The target is 5-carboxymethyl-2-hydroxymuconate isomerase from Alphaproteobacteria.

Target sequence: MPHVIVEYSANLEDTLDVSGLIDDVHRCAIDSKVADIAAIRTRAERRSNARVGDGNPANAFVHVTARLRIGRSEEIRTALAEALLAVIDKRMTRAFEKHPTAITVEIEEIDNITARKNTVRSAAGRAA

Starting minibinder: DAAAASAALEALFALMRRVVRRMRRRSGGKQRSARLTNEIWYYPDGSVSFSLTIDTRSKDKNGRERRRRITVTIWRSRKKKKKKKQ

In silico complex, binder last:
């Protein structure tokens, strides 16, 4: 169940097409074949309260976290990270002219056991 | 331009893959990453910093978990005189 989460600093609003970036990021996740398309959830969050690097307000960031179920090879995860960086880089041309910018892609694996066995109905039944 | 920027990014990816492969051979090649973090800093003067951080889990001979973090950073400066004079 991949969660693909885009966070970006508010000072990018005038130079970053966020809707287009979400589409590109979502396509990367689909094309990576890390999961069934129905399981992929991609979203973006604007961050108005941020400090980047040395704290200069001109500094900007885009951070993408892809949380994947455990079991994907390092080769697959590396290829996904590179694809995500490439689409962000392509969207950020105007922003790079105005801002020192950090682009980060973080790929992490999560444990399938907890997501599979832990349901709210089962836990509530035990408490009763 | 877009084509030149794409080629430069692919070269950084290729270089980083080579560095990681070399590190893996030196450590015996039995590590499994739990988290990969790729970061690029772009600066208005055209310079670039590219970093990869690998968080790795392994087990010692007693079955106890070991965690390691390795960061590799590559800097590239853009030669502004060649680009601006054309």
């Amino acid at each position: 169940m991949p969660h693909v989460i885009v966070e970006y600093s508010a000072n990018l609003e005038d130079t970053l097409d966020v809707s287009g970036l979400i589409d590109d990021v979502h396509r990367c996740a689909i094309d990576s074949k890390v999961a069934d398309i129905a399981a992929i959830r991609t979203r973006a969050e604007r961050r108005s309260n941020a400090r980047v690097g040395d704290g200069n307000p001109a500094n900007a960031f885009v951070h993408v976290t892809a949380r994947l179920r455990i079991g994907r090879s390092e080769e697959i995860r590396t290829a996904l990270a590179e694809a995500l960086l490439a689409v962000i880089d392509k969207r950020m041309t105007r922003a790079f002219e105005k801002h020192p910018t950090a682009i980060t892609v973080e790929i992490e694996e999560i444990d399938n056991i907890t997501a599979r066995k832990n349901t709210v109905r089962s836990a509530a039944g035990r408490a009763a | 331009d877009a084509a030149a920027a794409s080629a430069a990014l692919e070269a950084l990816f290729a270089l980083m893959r080579r560095v990681v492969r070399r590190m893996r051979r030196r450590s015996g090649g039995k590590q499994r990453s739990a988290r990969l973090t790729n970061e690029i800093w772009y600066y208005p003067d055209g310079s670039v910093s590219f970093s990869l951080t690998i968080d790795t889990r392994s087990k010692d001979k007693n079955g106890r978990e070991r965690r390691r973090r390795i960061t590799v950073t590559i800097w590239r400066s853009r030669k502004k005189k060649k680009k601006k004079k054309q």

Every structure and outcome here comes from a prediction model, and no binding has been measured.

The first variant, p.Leu36Ile in the binder's first strand, scores about level with the starting design. Both side chains rest against the target's Arg77, and the backbone hydrogen bond to the target's Ile107 stays in place. The site seems to accept either of these similar hydrophobic shapes, and the binder keeps its leucine.

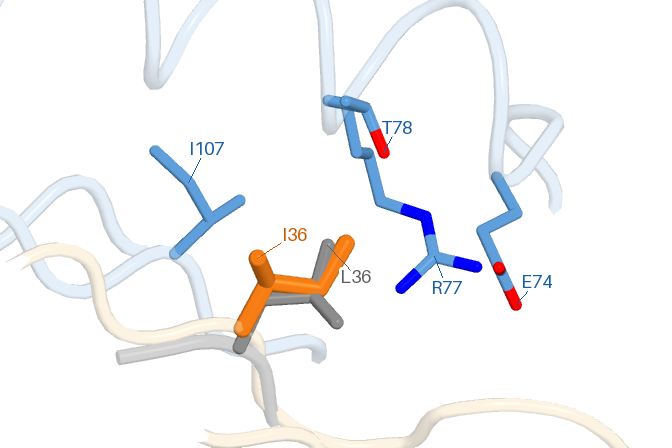
Position 36 with p.Leu36Ile, near the target's Arg77 and Ile107, with the old side chain gray, the new one orange and target residues blue. In every panel, a dashed line is a polar contact in that particular model; only those that persist from model to model count as bonds in the text.

With p.Glu39Val, further along that strand, predicted binding is weaker. Glutamate both touches the target's Thr104 and forms a hydrogen bond with it, whereas valine can offer only the touch. The backbone bond between binder Ala34 and target Glu109 also goes. Valine generally suits strands, but here a polar partner for the threonine appears to matter more.

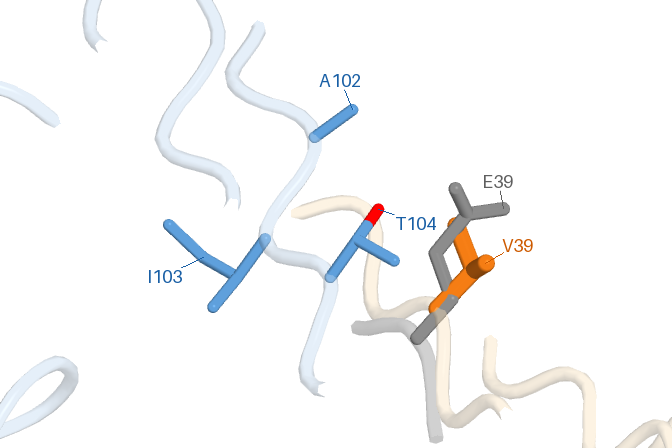
The p.Glu39Val substitution beside target residues Ala102, Ile103 and Thr104.

Combining p.Arg17Ser and p.Tyr43Leu brings a large predicted loss. Arg17, in the binder's first helix, had a salt bridge with the target's Glu82, while Tyr43 in the first strand only grazed the target's Pro100. The model cannot place this variant reliably, so there are no new contacts to read. Losing the bridge is a plausible cause, though the two substitutions cannot be separated.

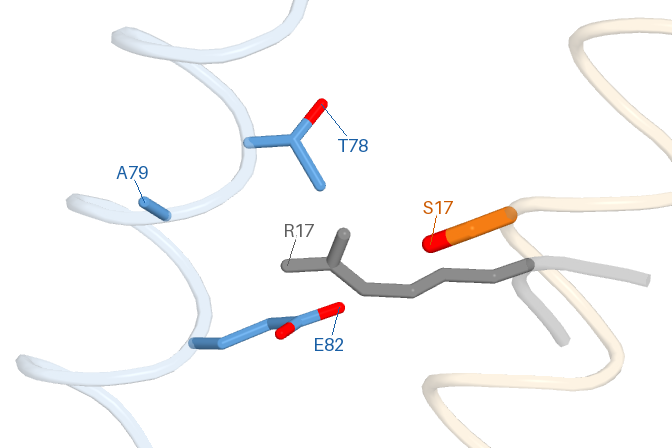
The p.Arg17Ser substitution with the target's Thr78, Ala79 and Glu82.

The strand substitution p.Ile40Leu comes out ahead in the prediction. Like isoleucine, leucine sits against the target's Leu85 and makes a backbone hydrogen bond to its Ile103, so the contacts do not explain the gain. Leucine branches further from the backbone and may simply fit this hydrophobic spot better. This becomes the best design so far, and Leu40 is carried forward.

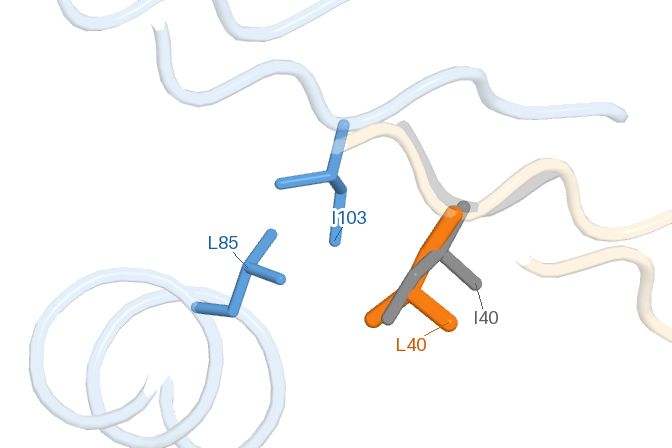
Position 40 with p.Ile40Leu, next to the target's Leu85 and Ile103.

A variant carrying p.Phe13Ile and p.Glu39Ser scores far below that design. The ring of Phe13, in the first helix, lay across the target's Glu82 and Leu85, and Glu39 was bonded to the target's Thr104. No trustworthy binding position emerges for the variant. Both replacements are smaller, and either might fall short of its partners.

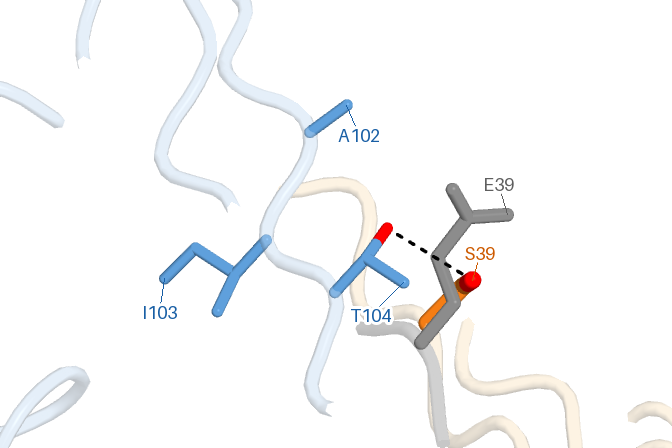
The p.Glu39Ser substitution alongside the target's Ala102, Ile103 and Thr104.

Together, p.Phe13Trp and p.Arg35Asn are predicted to impair binding severely, and the modelled placement is again uncertain. Tryptophan puts a larger ring where phenylalanine met the target's Glu82 and Leu85. In the first strand, asparagine lacks the charge that let Arg35 form salt bridges with the target's Glu106 and Glu108. Crowding, lost charge pairing or both could be responsible.

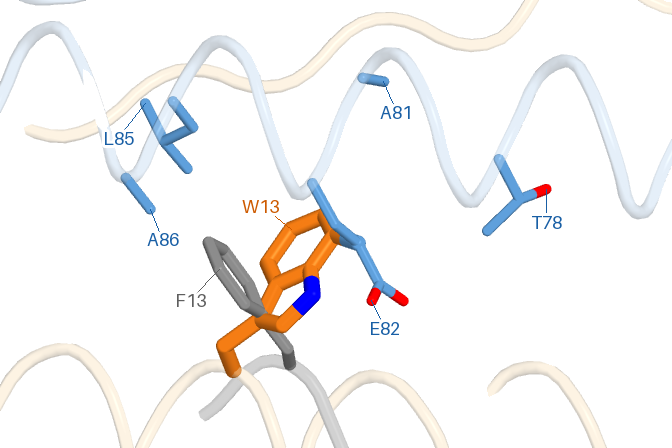
The p.Phe13Trp substitution among target residues Ala81, Glu82, Leu85 and Ala86.

For p.Arg32Asn, near the start of the first strand, predicted binding is much weaker. Arginine forms a salt bridge with the target's Glu109 and a hydrogen bond to the backbone of its Arg72, despite lying near the like charge of its Arg77. The short, neutral asparagine only brushes the target's Ile70, Arg77 and Glu109. Arginine's reach and charge seem well worth any repulsion.

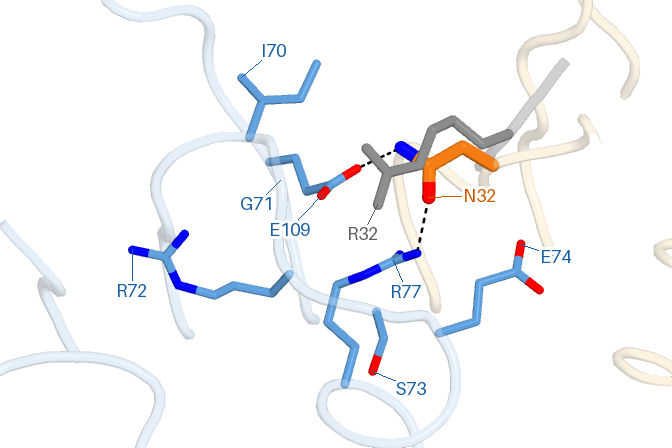
Position 32 with p.Arg32Asn, near the target's Ile70, Arg72, Arg77 and Glu109.

In the first helix, p.Leu9Met produces a large predicted loss. Methionine keeps leucine's contacts with the target's Ala86 and Asp89 and also reaches its Leu85, while binder Ser33 loses a backbone-mediated hydrogen bond with target Arg77. These changes hardly account for the size of the drop. Perhaps the compact leucine seats the helix better than a longer, more flexible chain.

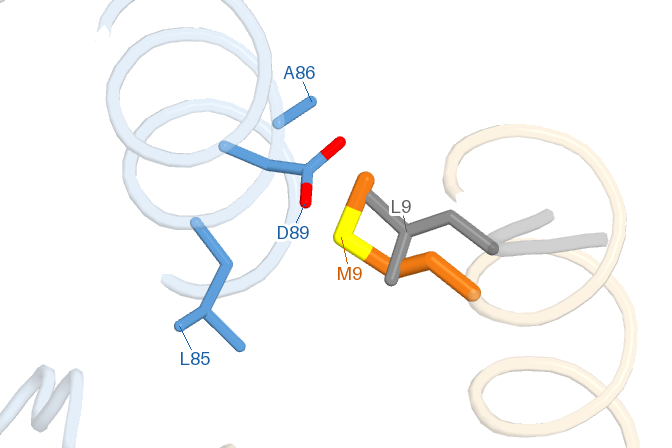
The p.Leu9Met substitution with the target's Leu85, Ala86 and Asp89.

The p.Arg32Leu variant comes out far behind in the prediction. Leucine replaces arginine's bonds to the target's Glu109 and Arg72 with only a faint contact to its Ile70, and binder Ser33 loses its hydrogen bonds to the target's Glu74 and Arg77. The binder's helix gains contacts through Met16, Val20 and Arg24, but they evidently do not compensate. As with asparagine, the result suggests that Arg32 anchors this end of the strand.

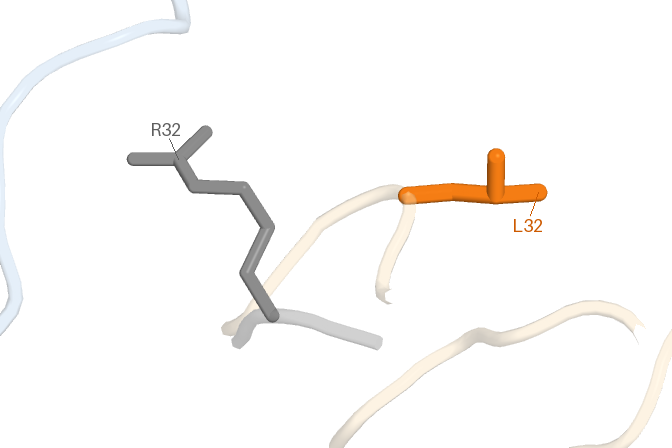
The p.Arg32Leu substitution, with the old binder overlaid on the new pose and no target residue near enough to draw.

Pairing p.Leu36Phe with p.Thr37Ser makes predicted binding much weaker. Phenylalanine keeps the contact with the target's Arg77 and adds side-chain contact with its Ile107, while serine, like threonine, only skims target residues Thr104 to Glu106. Nearby, binder Arg32 loses its bridge to target Glu109, and binder Ser33 its bond to target Glu74. The bulky ring may displace the strand's end, although serine's weaker preference for strands could also contribute.

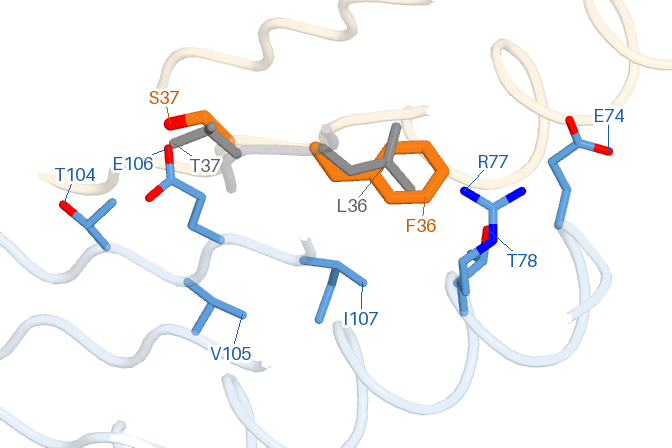
The p.Leu36Phe and p.Thr37Ser substitutions near the target's Arg77, Glu106 and Ile107.

With p.Arg24Lys and p.Glu39Arg, the binder scores below the best design so far. Lysine in the first helix preserves the salt bridge to the target's Glu74. Arginine at 39 gives up the hydrogen bond to the target's Thr104 and makes only marginal contact, and binder Trp41 slips off target Pro100. That makes position 39 the likelier cause, without clearing the lysine.

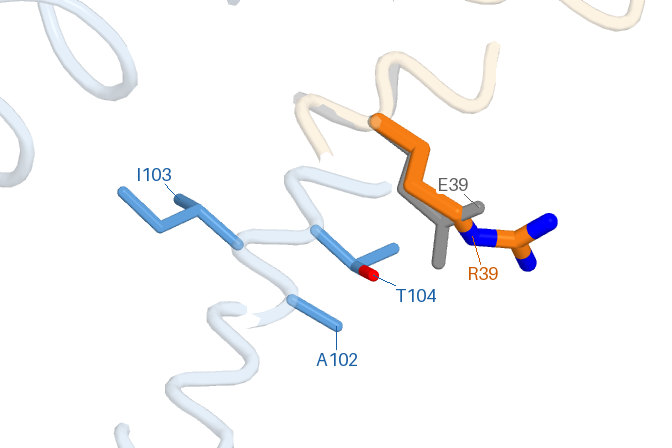
The p.Glu39Arg substitution beside the target's Ala102, Ile103 and Thr104.

On its own, p.Glu39Lys is predicted to impair binding sharply. Lysine touches the target's Thr104 without hydrogen bonding to it, and binder Ser33 loses its bond to target Glu74, although binder Leu36, Thr37 and Leu40 gain contacts. Valine, arginine and lysine all miss the bond to Thr104, which suggests that glutamate's ability to accept it is valuable.

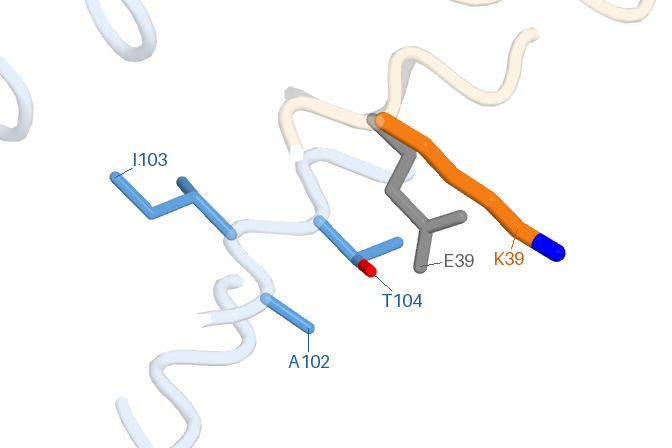
Position 39 with p.Glu39Lys, next to the target's Ala102, Ile103 and Thr104.

Toward the far end of the first strand, p.Tyr42Arg gives a predicted gain. Tyrosine's hydrogen bond with the target's Asp89 becomes a salt bridge, while the contact with its Phe96 and the backbone bond to its Thr101 remain. Arginine probably suits the site because its long stem can lie against the ring while its charged tip meets the acid. Binder Thr37 also settles against target Glu106, and binder Asn38 touches target Ala81 and bonds to its backbone. Arg42 joins Leu40 in the best design so far.

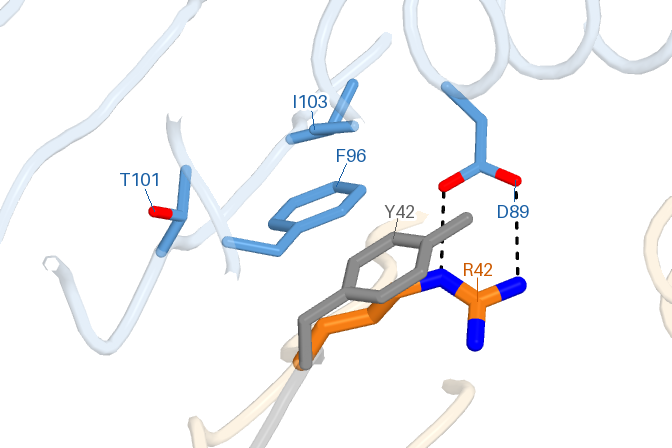
The p.Tyr42Arg substitution with the target's Asp89, Phe96, Thr101 and Ile103.

Predicted binding falls steeply with p.Leu40Gln. Leucine now rests against the target's Leu85 and Asp89, and glutamine leaves both for its Ile103, keeping the backbone bond. The binder's neighboring Asn38 and Glu39 lose their hydrogen bonds to target Ala81 and Thr104. A polar amide is probably a poor match for the greasy surface of Leu85.

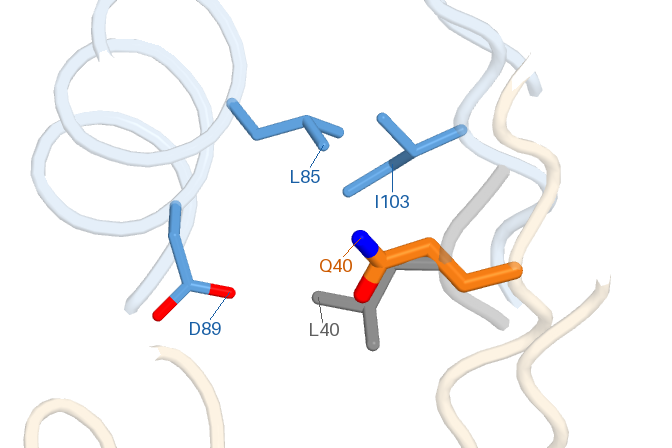
Position 40 with p.Leu40Gln, among the target's Leu85, Asp89 and Ile103.

The p.Phe13Tyr variant scores far below the best design so far. Its ring still meets the target's Glu82 and Leu85, so the direct contacts offer little explanation. Elsewhere some contacts form and others break, including those of binder Leu9 with target Ala86 and binder Asn38 with target Ala81. The added hydroxyl may be hard to accommodate, nudging the helix out of place.

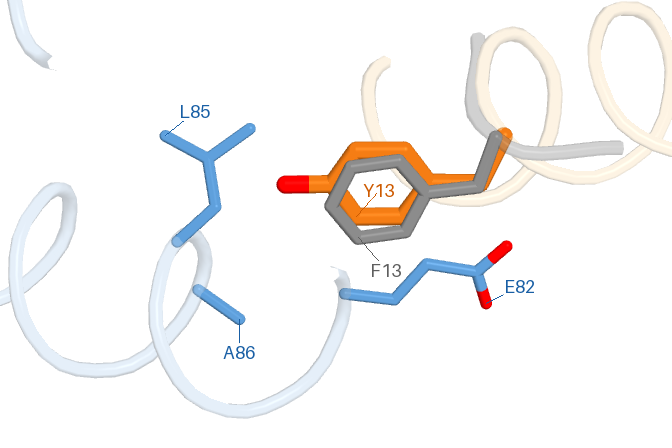
The p.Phe13Tyr substitution near the target's Glu82, Leu85 and Ala86.

Introducing p.Asn38Gln and p.Leu40Phe together leads to a large predicted loss. The longer glutamine still touches the target's Ala81 but loses asparagine's bond to that residue's backbone and its contact with target Leu85. Phenylalanine stays on Leu85 and trades the target's Asp89 for its Ile103. Both backbone bonds to the target strand survive, but binder Glu39's bond to target Thr104 does not. Either enlargement could be too much for this space.

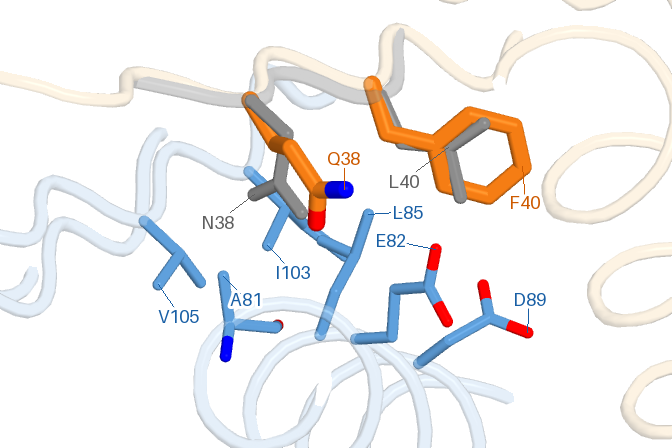
The p.Asn38Gln and p.Leu40Phe substitutions with the target's Ala81, Leu85, Ile103 and Val105.

With p.Phe13Arg, the binder comes out far behind in the prediction. Arginine gains a salt bridge to the target's Glu82 but abandons its Leu85. Binder Asn38 also loses touch with Leu85, and binder Leu9 with target Ala86. Taken with the tyrosine result, this suggests that a well-fitting, wholly nonpolar ring is worth more here than a charge pair.

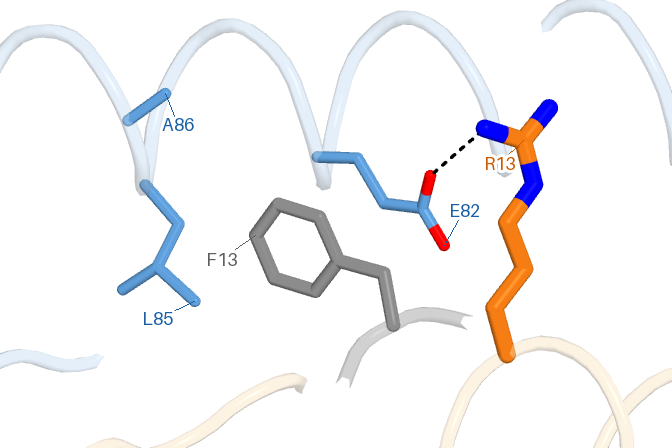
Position 13 with p.Phe13Arg, beside the target's Glu82, Leu85 and Ala86.

The adjacent strand substitutions p.Ser33Ile and p.Ala34Tyr are predicted to improve binding. Isoleucine gives up serine's side-chain hydrogen bond to the target's Arg77, keeps the backbone-mediated one, and leans against the target's Glu74. Tyrosine retains alanine's backbone bond to the target's Glu109. Binder Leu36 shifts from target Arg77 to Thr78, and binder Arg32 loses its bond to target Arg72. Both new residues favor strand structure and may steady this segment, but neither can be credited alone. Both are carried into the best design so far.

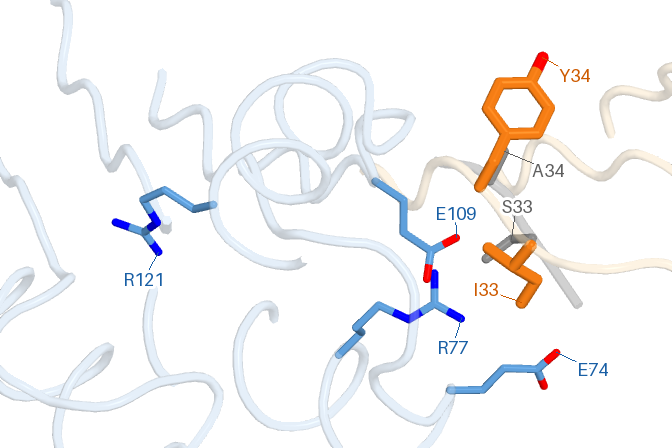
The p.Ser33Ile and p.Ala34Tyr substitutions near the target's Glu74, Arg77, Glu109 and Arg121.

Combining p.Ile33Thr with p.Arg57Lys leaves predicted binding essentially unchanged. Threonine forms a hydrogen bond with the target's Glu74 where isoleucine leaned on it. In the binder's second strand, lysine makes a salt bridge with the target's Asp111, which arginine had only brushed. The new polar contacts bring no net benefit, perhaps because water competes for them, and neither substitution is kept.

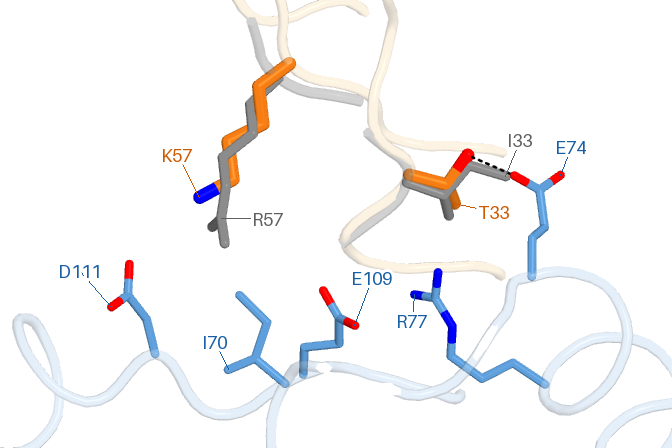
The p.Ile33Thr and p.Arg57Lys substitutions with the target's Glu74, Arg77, Glu109 and Asp111.

The best design overall carries p.Ser33Ile, p.Ala34Tyr, p.Ile40Leu and p.Tyr42Arg. Its predicted binding is far stronger than that of the starting design, and its interface is modelled with confidence.

Final sequence: DAAAASAALEALFALMRRVVRRMRRRSGGKQRIYRLTNELWRYPDGSVSFSLTIDTRSKDKNGRERRRRITVTIWRSRKKKKKKKQ

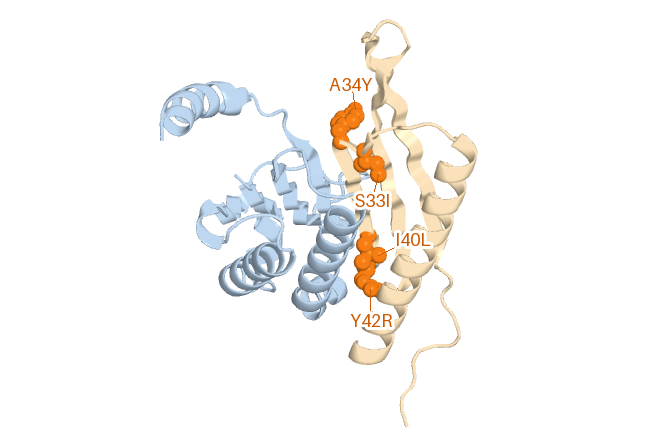
The final complex, with the target pale blue, the binder pale orange and the side chains that differ from the start as orange spheres.

The predictions favor a binder that lays a strand along target residues Thr101 to Glu109, bonded through the backbone at binder positions 34, 36, 38, 40 and 42, with a helix covering the target helix alongside. Around the target's Leu85 and Ala86, they favor closely fitted nonpolar side chains: the binder's Leu9, Phe13 and Leu40. Position 36 takes leucine or isoleucine, and position 33 appears to take isoleucine or threonine beside Tyr34. Binder Trp41 and Pro44 cover the region around target Pro100.

Around this core, the predictions favor arginines facing the target's acids, most clearly binder Arg32 at Glu109 and Arg42 at Asp89. Binder Arg17, Arg24 and Arg35 also form salt bridges, though none was changed alone. Binder Glu39 is the preferred partner for target Thr104, and binder Asn38 reaches the backbone of target Ala81. The changes to avoid are polar groups at 13 or 40, methionine at 9, loss of arginine at 32, and a nonpolar or positive side chain at 39. Extra bulk at 13, 36, 38 or 40 also looks risky, and a new salt bridge is unlikely to pay if it costs the hydrophobic fit.